# Reading a Nanobody Interface, One Candidate at a Time

The target is a bacterial family 4 glycosyl hydrolase (alpha-galactosidase/6-phospho-beta-glucosidase), possibly one domain of it.

Target sequence: MTKFSVVVAGGGSTFTPGIVLMLLVNQDRFPLRALKFYDNDGARQEVIAEACKVILKEKAPDIAFSYTTDPEVAFSDVDFVMAHIRVGKYPMRETG

Starting nanobody: QVQLQESGGGLVQSGGSLRLSCAASRNAVGDFDIGWYRQAPGNQRELVASIDSKGSTKYVDSVKGRFTISRDIAENTVYLQMNSLNPEDTAVYYCKGSTEFFEFQLYYWGKGTQVTVSS

A model of the two together, with the target as the first chain:
């Protein structure tokens, strides 16, 4: 089965650990080969990403995990961007 | 990997036609909605036309009757046929693939293709 590479936009968000847990319990529907975080706030992202790294090493060690503040690194070699759905009719914000 | 590549943009005279293509380099997921969006300088990016995974289409009023969105499943390609173009259609046109996964959106944007309509 094809496994996906995903970048979480806003990796320093308080939603991010919930995203990781949701992805872990749904791997049969959405199998992952790689997960990375992108956020321009590196210090806040690092705190969250290092906690998620521990969870990922324990629960899904086959998923390659990384995080970055560089949008060119973040959006290279990914199948999808994942972001929290905004309520209402807000346009979805994109890099580039 | 899933990548979206737009093509078919260019310079055209008012009243002319262009056909934009949005090709996915990998068809790993079959349930994506595909949309064409455009952005003129100084404006927000706006939806132009979309086609969902069931083939249902939507158009903004300003392009109805002039633009047609279609999908070729065998080629993993979505097309935007643009007829009767006028200068107000000048913009960068982006292809977007998206789906909902619980309370989150999964998406990928193409890099855009310029369409310029001369008077």
């Amino acid at each position: 089965m094809t496994k996906f590479s995903v970048v979480v936009a806003g990796g320093g968000s308080t939603f991010t650990p919930g995203i990781v847990l949701m992805l872990l319990v749904n791997q049969d529907r959405f199998p992952l080969r790689a997960l990375k975080f992108y956020d321009n706030d590196g210090a806040r992202q690092e705190v969250i990403a290092e906690a998620c790294k521990v969870i990922l090493k324990e629960k899904a060690p086959d998923i390659a995990f990384s995080y970055t503040t560089d949008p060119e690194v973040a959006f290279s070699d990914v199948d999808f961007v994942m972001a929290h759905i905004r309520v209402g009719k807000y346009p979805m914000r994109e890099t580039g | 990997q899933v990548q979206l590549q737009e093509s078919g943009g260019g310079l055209v005279q008012s009243g002319g036609s262009l056909r934009l293509s949005c090709a996915a380099s990998r068809n790993a997921v079959g349930d994506f909605d595909i949309g064409w969006y455009r952005q003129a300088p100084g404006n927000q990016r706006e939806l132009v036309a979309s086609i969902d995974s069931k083939g249902s289409t939507k158009y903004v009023d300003s392009v109805k009757g002039r633009f047609t969105i279609s999908r070729d499943i065998a080629e993993n390609t979505v097309y935007l046929q643009m007829n009767s173009l006028n200068p107000e259609d000048t913009a960068v046109y982006y292809c977007k693939g998206s789906t909902e996964f619980f309370e989150f959106q999964l998406y990928y944007w193409g890099k855009g293709t310029q369409v310029t309509v001369s008077s």

Residues are numbered sequentially along each chain shown, not by an antibody scheme.

The site on the target is largely greasy. One side is a helix offering Phe15, Ile19, Met22, Leu23, Asn26 and Arg29; the other is a strand running from Phe80 to His84, with Phe30 and Ile85 in nearby loops. The starting nanobody meets it mainly with CDR3. Binder residues Glu103, Gln105 and Tyr107 form backbone-to-backbone hydrogen bonds with target Ile85, Ala83 and Val81, while binder Phe101, Phe102, Phe104 and Leu106 cover the hydrophobic surface. CDR1 adds Ala28, Val29 and Phe32 near target Phe4 and Phe80.

Structures and verdicts alike are computed estimates of interface quality; no experiment stands behind them.

Each candidate edits the running best, the strongest design so far. Try answering each question before reading on.

## 1. Phe104Tyr and Gln105Glu

Are these neighbouring CDR3 edits likely to be harmful to binding?

Prediction: No, likely beneficial; the candidate becomes the running best. Tyr104 keeps the old residue's contacts with target Ile19, Met22, Met82, Ala83 and His84, and Glu105 keeps the backbone bond to Ala83. The contacts therefore don't explain the gain. Tyrosine retains the aromatic ring and adds a polar hydroxyl, which may help, but the two edits are not separated.

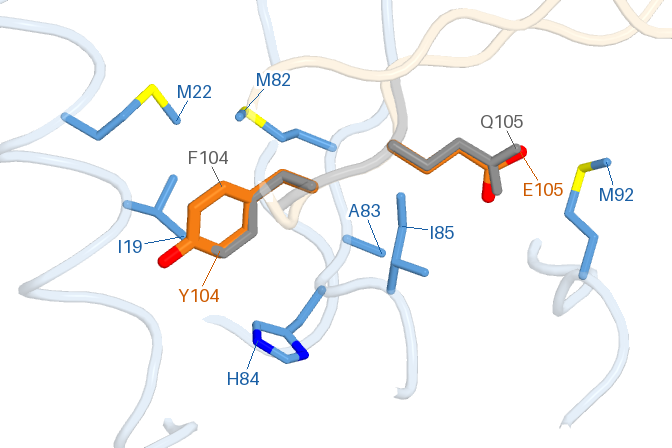
Close-up of Phe104Tyr and Gln105Glu, with the old side chains gray, the new ones orange, and target residues including Met22, Met82, Ala83 and His84 blue. These views use one predicted model apiece and draw its polar contacts as dashes; the text goes by what most predictions agree on, which may be fewer bonds.

## 2. Ser98Asp, Phe101Asn and Tyr107Arg

Is this CDR3 trio deleterious to binding of the target?

Prediction: Yes, strongly deleterious; the running best stays. Before the edits, Phe101 lies against target Met22, Asn26 and Phe30, and Tyr107 packs on Val81 while its backbone bonds there. Ser98 has no steady contact. The model finds no reliable placement for the edited loop. Putting polar asparagine and charged arginine in place of two aromatics probably suits this greasy surface poorly, though no single edit can be blamed.

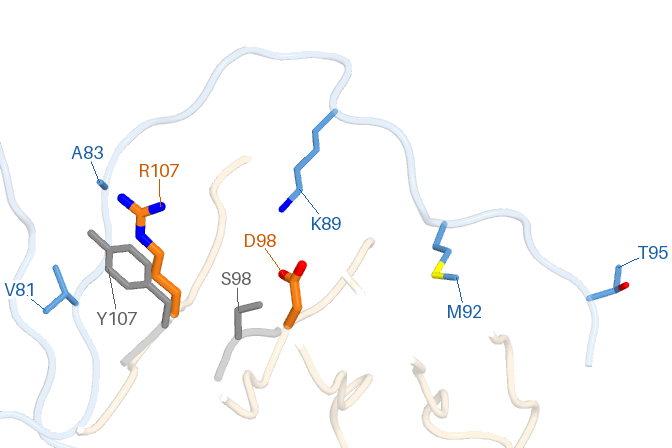
Close-up of Tyr107Arg and Ser98Asp, with target residues including Val81, Ala83 and Lys89.

## 3. Tyr104Pro and Tyr107Phe

Should this CDR3 pair go into the affinity-maturation round?

Prediction: No; it seems to undermine binding badly, and the running best is unchanged. Tyr104 spans target helix and strand, from Ile19 and Met22 to Met82, Ala83 and His84. Tyr107 contacts Val81 through both side chain and backbone. Neither replacement is placed with confidence. Proline gives up the aromatic ring at 104, a plausible cause, but Tyr107Phe also removes a hydroxyl and may contribute.

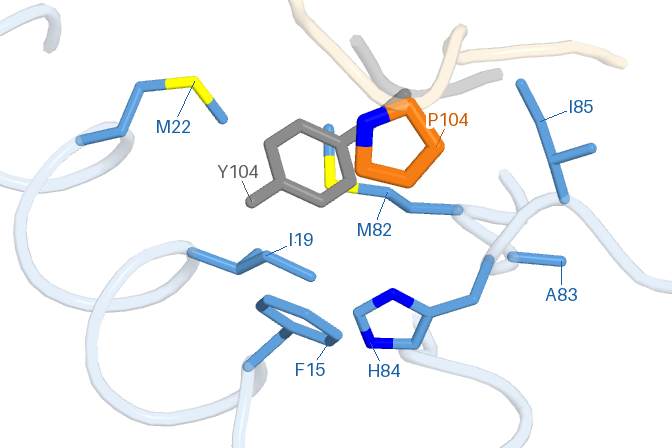
Close-up of Tyr104Pro, with target residues including Phe15, Ile19, Met82 and His84.

## 4. Glu103Asp and Leu106Thr

Does this CDR3 pair make the binder a better binder?

Prediction: Yes, it does, and it becomes the running best. Asp103 keeps the negative charge and the backbone bond to target Ile85. Thr106 still touches Phe30, Phe80 and Met82, despite being smaller and more polar than leucine. The modelled pose shifts: Phe101 gains Ile19 and Leu23, while Tyr104 gains Phe15 and loses Met22. That fuller use of Phe101 may underlie the improvement, whichever edit prompts it.

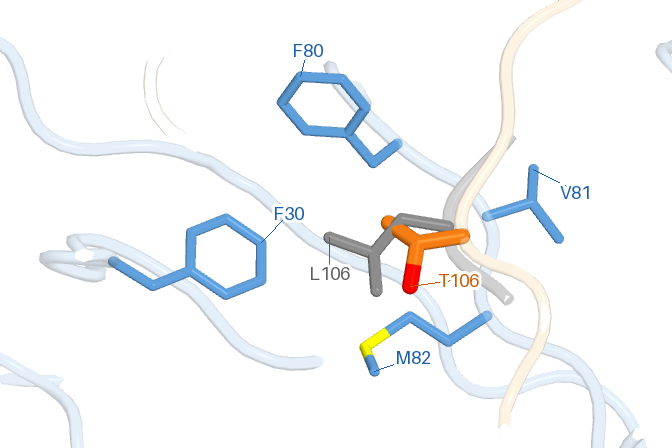
Close-up of Leu106Thr, with target residues Phe30, Phe80, Val81 and Met82.

## 5. Val29Ile and Phe102Leu

Is this pair, one edit in CDR1 and one in CDR3, likely to be harmful to binding?

Prediction: No, likely neutral; the running best is retained. Ile29 stays against target Phe30, as valine does. Leu102 keeps Met22 and exchanges Asn26 for Ile19 and Leu23, yet neighbouring Phe101 loses Ile19, Leu23 and Asn26. Binder Gln1 also picks up contacts with Lys3 and Asp79. These gains and losses may roughly cancel.

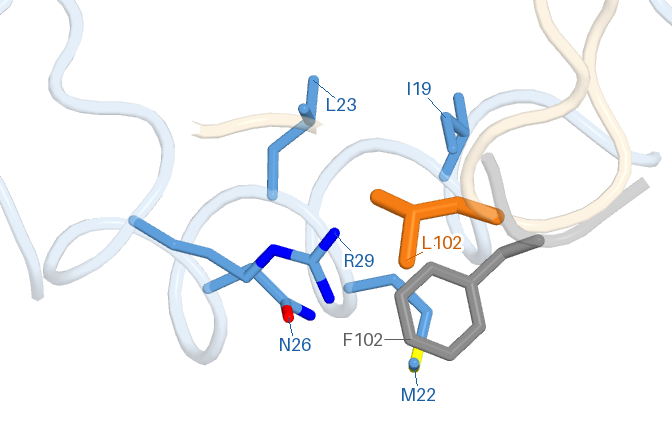
Close-up of Phe102Leu, with target residues Ile19, Met22, Leu23, Asn26 and Arg29.

## 6. Phe32Met and Tyr104Pro

Is this CDR1 and CDR3 pair deleterious to binding of the target?

Prediction: Yes, severely deleterious; the running best holds. Phe32 packs on target Phe80. Tyr104 touches Phe15, Ile19, Met82, Ala83 and His84, and its side chain also hydrogen-bonds to the backbone of Phe15. The candidate's own pose is too uncertain to read. Both edits discard an aromatic ring, and proline cannot replace tyrosine's hydroxyl, so either could plausibly do the harm.

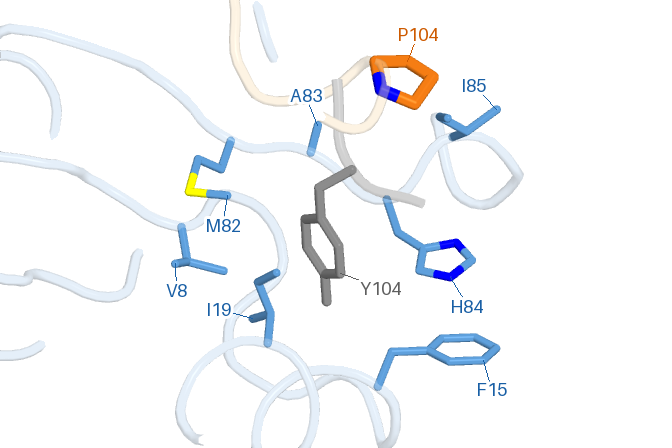
Close-up of Tyr104Pro, the variant laid onto the earlier design's pose, with target residues including Phe15, Ile19, Met82 and His84.

## 7. Ala28Asn, Phe32Leu and Glu100Leu

Should these edits, two in CDR1 and one in CDR3, go into the affinity-maturation round?

Prediction: No; they seem to undermine binding heavily, and the running best remains. Ala28 only grazes target Phe4 and Arg29, Phe32 packs on Phe80, and Glu100 lies against Ile85. None of the new residues has a dependable position. Losing the Phe32 ring may weaken the meeting with Phe80, but the trio leaves the cause open.

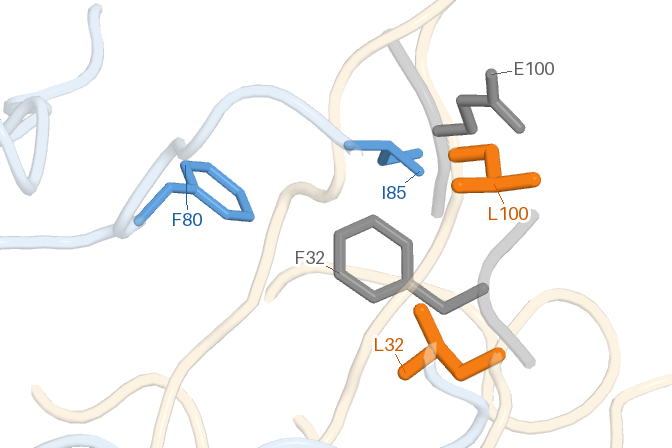
Close-up of Glu100Leu and Phe32Leu, with target residues Phe80 and Ile85.

## 8. Ala28Leu and Glu105Phe

Does this CDR1 and CDR3 pair make the binder a better binder?

Prediction: No, a much worse one; the running best carries on. Ala28 makes only light contact with target Phe4 and Arg29, whereas the backbone of Glu105 bonds to Ala83. Once edited, neither position is modelled securely. Both replacements are larger and hydrophobic, and Glu105Phe also removes a negative charge. Bulk is a possible culprit, but the contacts don't settle it.

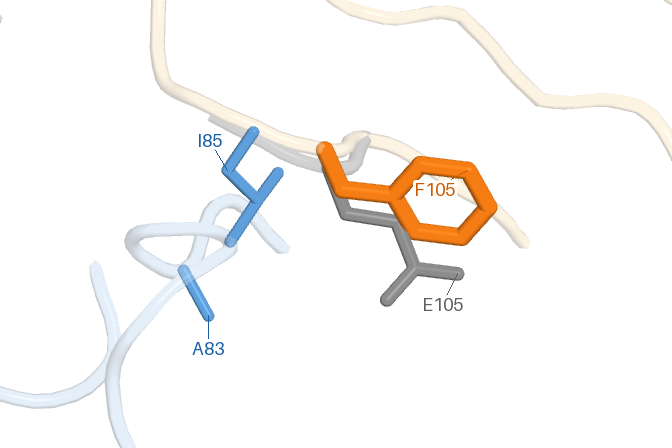
Close-up of Glu105Phe, with target residues Ala83 and Ile85.

## 9. Tyr104Phe and Tyr107Phe

Is this CDR3 pair likely to be harmful to binding?

Prediction: Yes, likely very harmful; the running best stands. Each edit removes one hydroxyl and keeps the ring. At 104, that hydroxyl lets the side chain hydrogen-bond to the backbone of target Phe15; at 107, the recorded hydrogen bond to Val81 is through the backbone. The new pose is unreliable. Losing the bond at 104 is a reasonable suspect, though Tyr107Phe is not cleared.

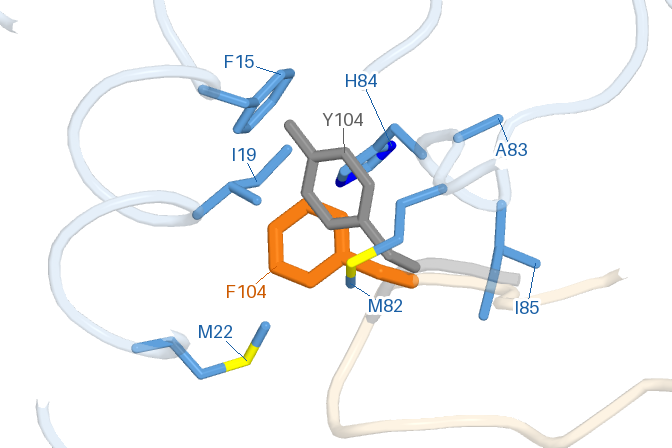
Close-up of Tyr104Phe, with target residues including Phe15, Ile19, Met82 and His84.

## 10. Tyr104Leu and Tyr108Arg

Is this CDR3 pair deleterious to binding of the target?

Prediction: Yes, markedly deleterious, so the running best is kept. Tyr104 carries the broad contact with target Phe15, Ile19, Met82, Ala83 and His84, while Tyr108 merely brushes Val78 and Asp79. The model offers no trustworthy view of either replacement. Leucine is hydrophobic but has neither ring nor hydroxyl, which may be why it falls short; the share due to Tyr108Arg is unknown.

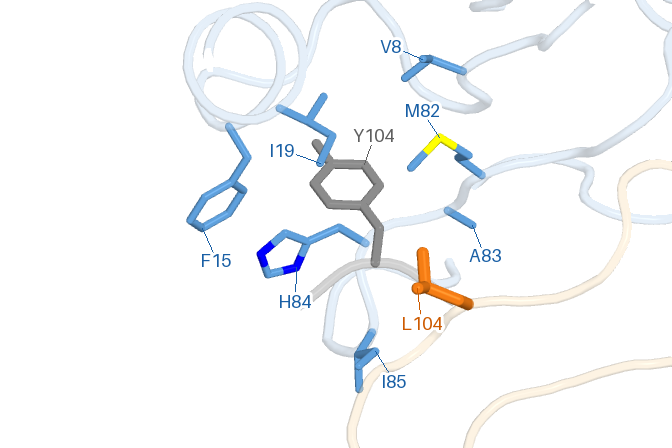
Close-up of Tyr104Leu, the variant laid onto the earlier design's pose, with target residues including Phe15, Ile19, Met82 and His84.

## 11. Arg26Ile, Phe102Leu and Tyr104Leu

Should this trio, one edit in CDR1 and two in CDR3, go into the affinity-maturation round?

Prediction: No; it seems to undermine binding greatly, and the running best persists. Here the contacts can be read. Position 26 has no steady contact before or after, and Leu102 keeps target Met22 and Asn26. Leu104 keeps Ile19, Met82, Ala83 and His84 but loses Phe15 and the side-chain hydrogen bond. The pose shifts, Phe101 leaves Ile19 and Leu23, and Asp103 loses its backbone bond to Ile85. Leucine's lack of a hydroxyl fits part of this loss.

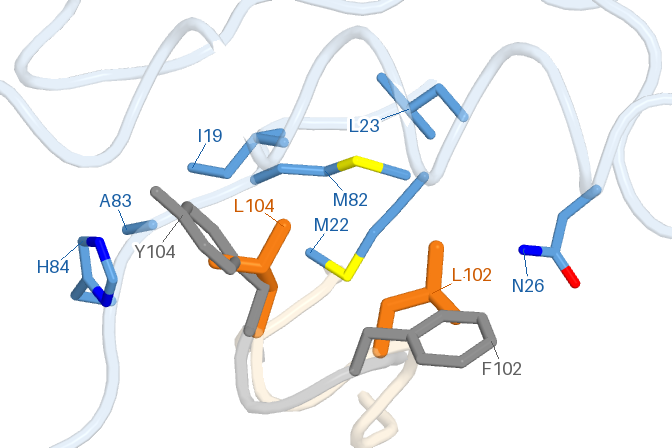
Close-up of Tyr104Leu and Phe102Leu, with target residues including Ile19, Met22, Met82 and His84.

## 12. Phe101Ile and Thr106Phe

Does this CDR3 pair make the binder a better binder?

Prediction: No, a far worse one; the running best survives. Phe101 reaches widely, to target Ile19, Leu23, Asn26, Arg29, Phe30 and Met82. Thr106 sits against Phe30, Phe80 and Met82. The edited loop has no confident placement. Isoleucine is smaller and not aromatic, while phenylalanine is much bulkier than threonine, so a poor fit at either position is possible.

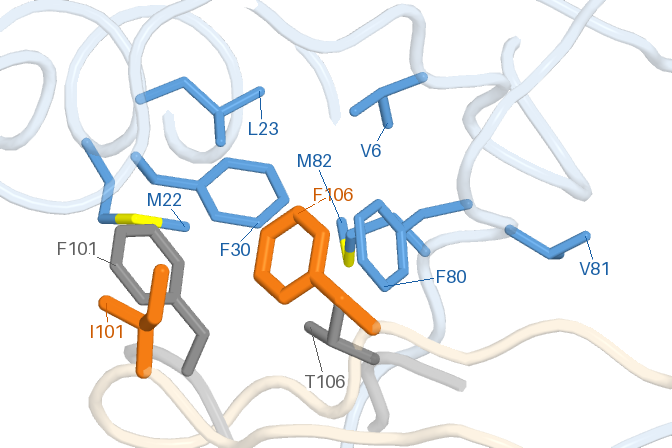
Close-up of Thr106Phe and Phe101Ile, with target residues including Met22, Leu23, Phe30, Phe80 and Met82.

## 13. Arg26Asn and Asp103Leu

Is this CDR1 and CDR3 pair likely to be harmful to binding?

Prediction: Yes, likely very harmful, leaving the running best in place. On paper there are gains: Asn26 now touches target Phe4, and Leu103 touches His84 while keeping its backbone bond to Ile85. Against that, Phe101 loses Leu23 and Asn26. Asp103Leu also removes a negative charge, which may matter, but the contacts alone don't account for so large a drop.

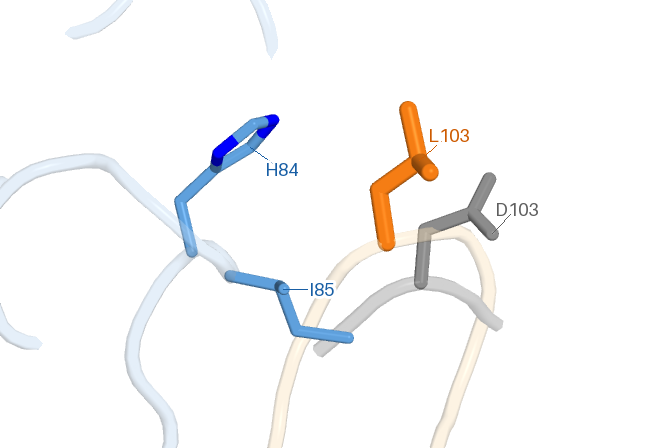
Close-up of Asp103Leu, with target residues His84 and Ile85.

## 14. Arg26Lys, Tyr104Arg and Thr106Met

Is this trio, one edit in CDR1 and two in CDR3, deleterious to binding of the target?

Prediction: Yes, profoundly deleterious; the running best is untouched. Arg26 has no steady contact, and lysine keeps its positive charge. Tyr104 and Thr106 both face the hydrophobic surface, including target Met82. No replacement is placed reliably. Arginine at 104 brings charge to a spot where an aromatic ring sits among Phe15, Ile19 and Met82, a likely mismatch, though Thr106Met may share the blame.

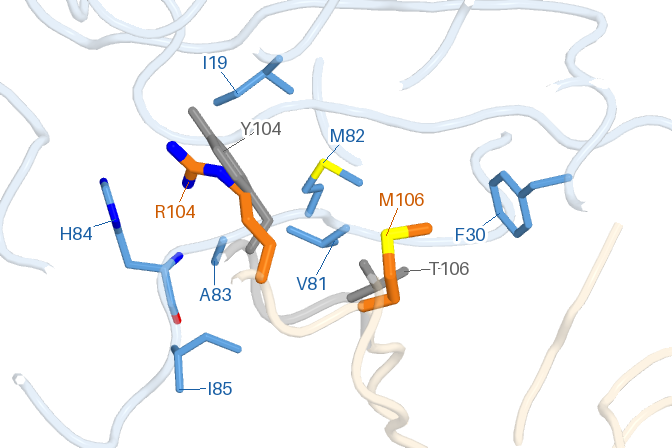
Close-up of Tyr104Arg and Thr106Met, with target residues including Ile19, Phe30, Met82 and His84.

## 15. Val29Leu, Ser53Thr and Ser56Arg

Should these edits, one in CDR1 and two in CDR2, go into the affinity-maturation round?

Prediction: Yes; they seem to boost binding, and the candidate becomes the running best. Leu29 stays on target Phe30, as valine does, with a slightly larger hydrophobic side chain. Positions 53 and 56 have no steady target contact before or after. The contacts don't explain the gain, and it cannot be assigned to any one edit.

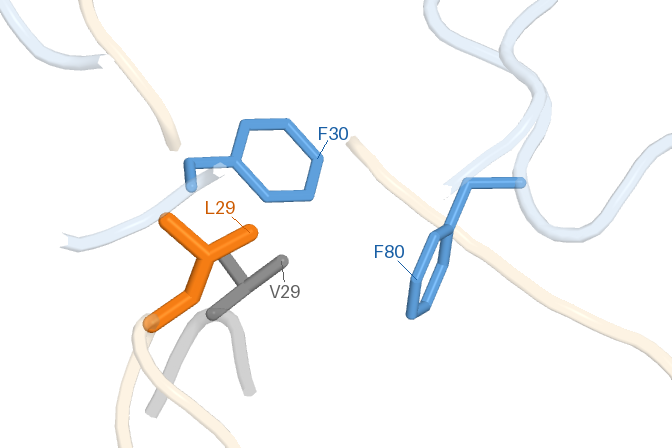
Close-up of Val29Leu, with target residues Phe30 and Phe80.

## 16. Asn27Gly, Asp103Ser and Thr106Tyr

Does this trio, one edit in CDR1 and two in CDR3, make the binder a better binder?

Prediction: No, a far worse one; the running best does not change. Asn27 lightly touches target Phe80, Asp103 bonds through its backbone to Ile85, and Thr106 packs on Phe80 and Met82. The edited pose can't be trusted. Asp103Ser removes a charge and Thr106Tyr adds considerable bulk; either may disturb the loop, and the candidate does not say which.

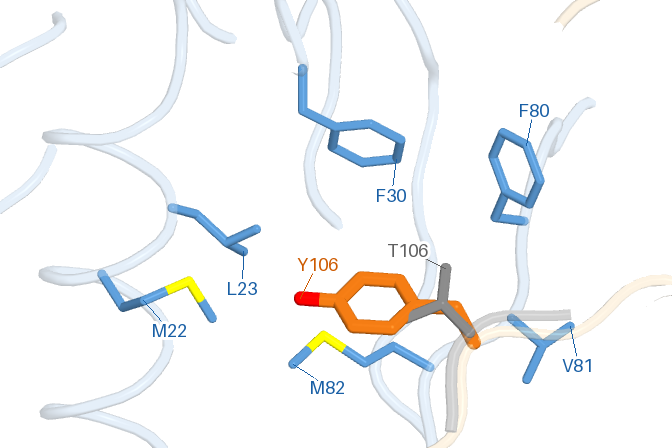
Close-up of Thr106Tyr, with target residues including Leu23, Phe30, Phe80 and Met82.

## The overall best

The design from candidate 15 finishes as the overall best. It carries Val29Leu, Ser53Thr, Ser56Arg, Glu103Asp, Phe104Tyr, Gln105Glu and Leu106Thr, and is predicted to be far better than the start, with moderate confidence in its interface.

Final nanobody: QVQLQESGGGLVQSGGSLRLSCAASRNALGDFDIGWYRQAPGNQRELVASIDTKGRTKYVDSVKGRFTISRDIAENTVYLQMNSLNPEDTAVYYCKGSTEFFDYETYYWGKGTQVTVSS

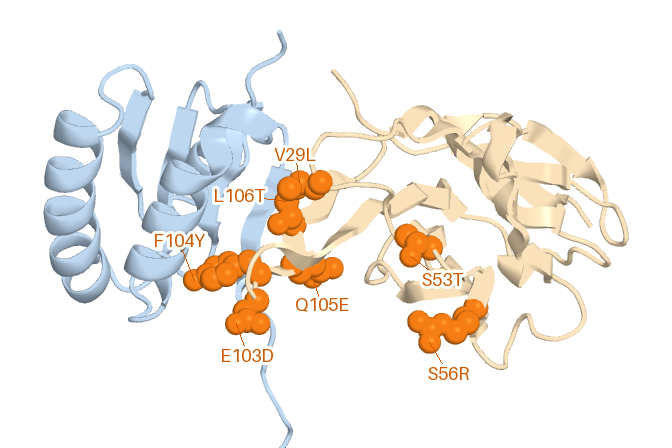
The whole final complex, with the target pale blue, the binder pale orange, and the side chains that differ from the start shown as orange spheres.

## What this target wants from a binder

The predictions favor a CDR3 that lies along the target's strand, bonding through the backbones of 103, 105 and 107 to Ile85, Ala83 and Val81, while its side chains cover the greasy helix and strand.

Position 104 gives the most repeated lesson. Tyrosine is favored; proline, phenylalanine, leucine and arginine all appear in much weaker candidates, though always with other edits. An aromatic ring with a hydroxyl seems to suit this spot. At 101, the predictions favor keeping phenylalanine, which reaches several helix residues; asparagine and isoleucine both appear in losing sets. Position 102 looks more forgiving, since leucine is neutral in one pairing.

At 106, threonine is favored, while phenylalanine, methionine and tyrosine all occur in poor candidates, so added bulk is a risk. Aspartate at 103 and glutamate at 105 belong to improving pairs; leucine or serine at 103, and phenylalanine at 105, do not. Tyrosine at 107 is best left alone: neither arginine nor phenylalanine appears in a successful set.

In CDR1, the predictions favor phenylalanine at 32, facing target Phe80, and a hydrophobic residue at 29, facing Phe30. Changes at 26, 27 and 28 come only in losing groups, so caution is sensible, but their own effects are unresolved. The same doubt covers Glu100Leu. The CDR2 edits at 53 and 56 travel with a gain that no contact explains.

What to avoid, then, is charge or proline at 104, loss of the ring at 101, and large side chains at 106. Because most edits arrive in company, testing them singly is the natural next step.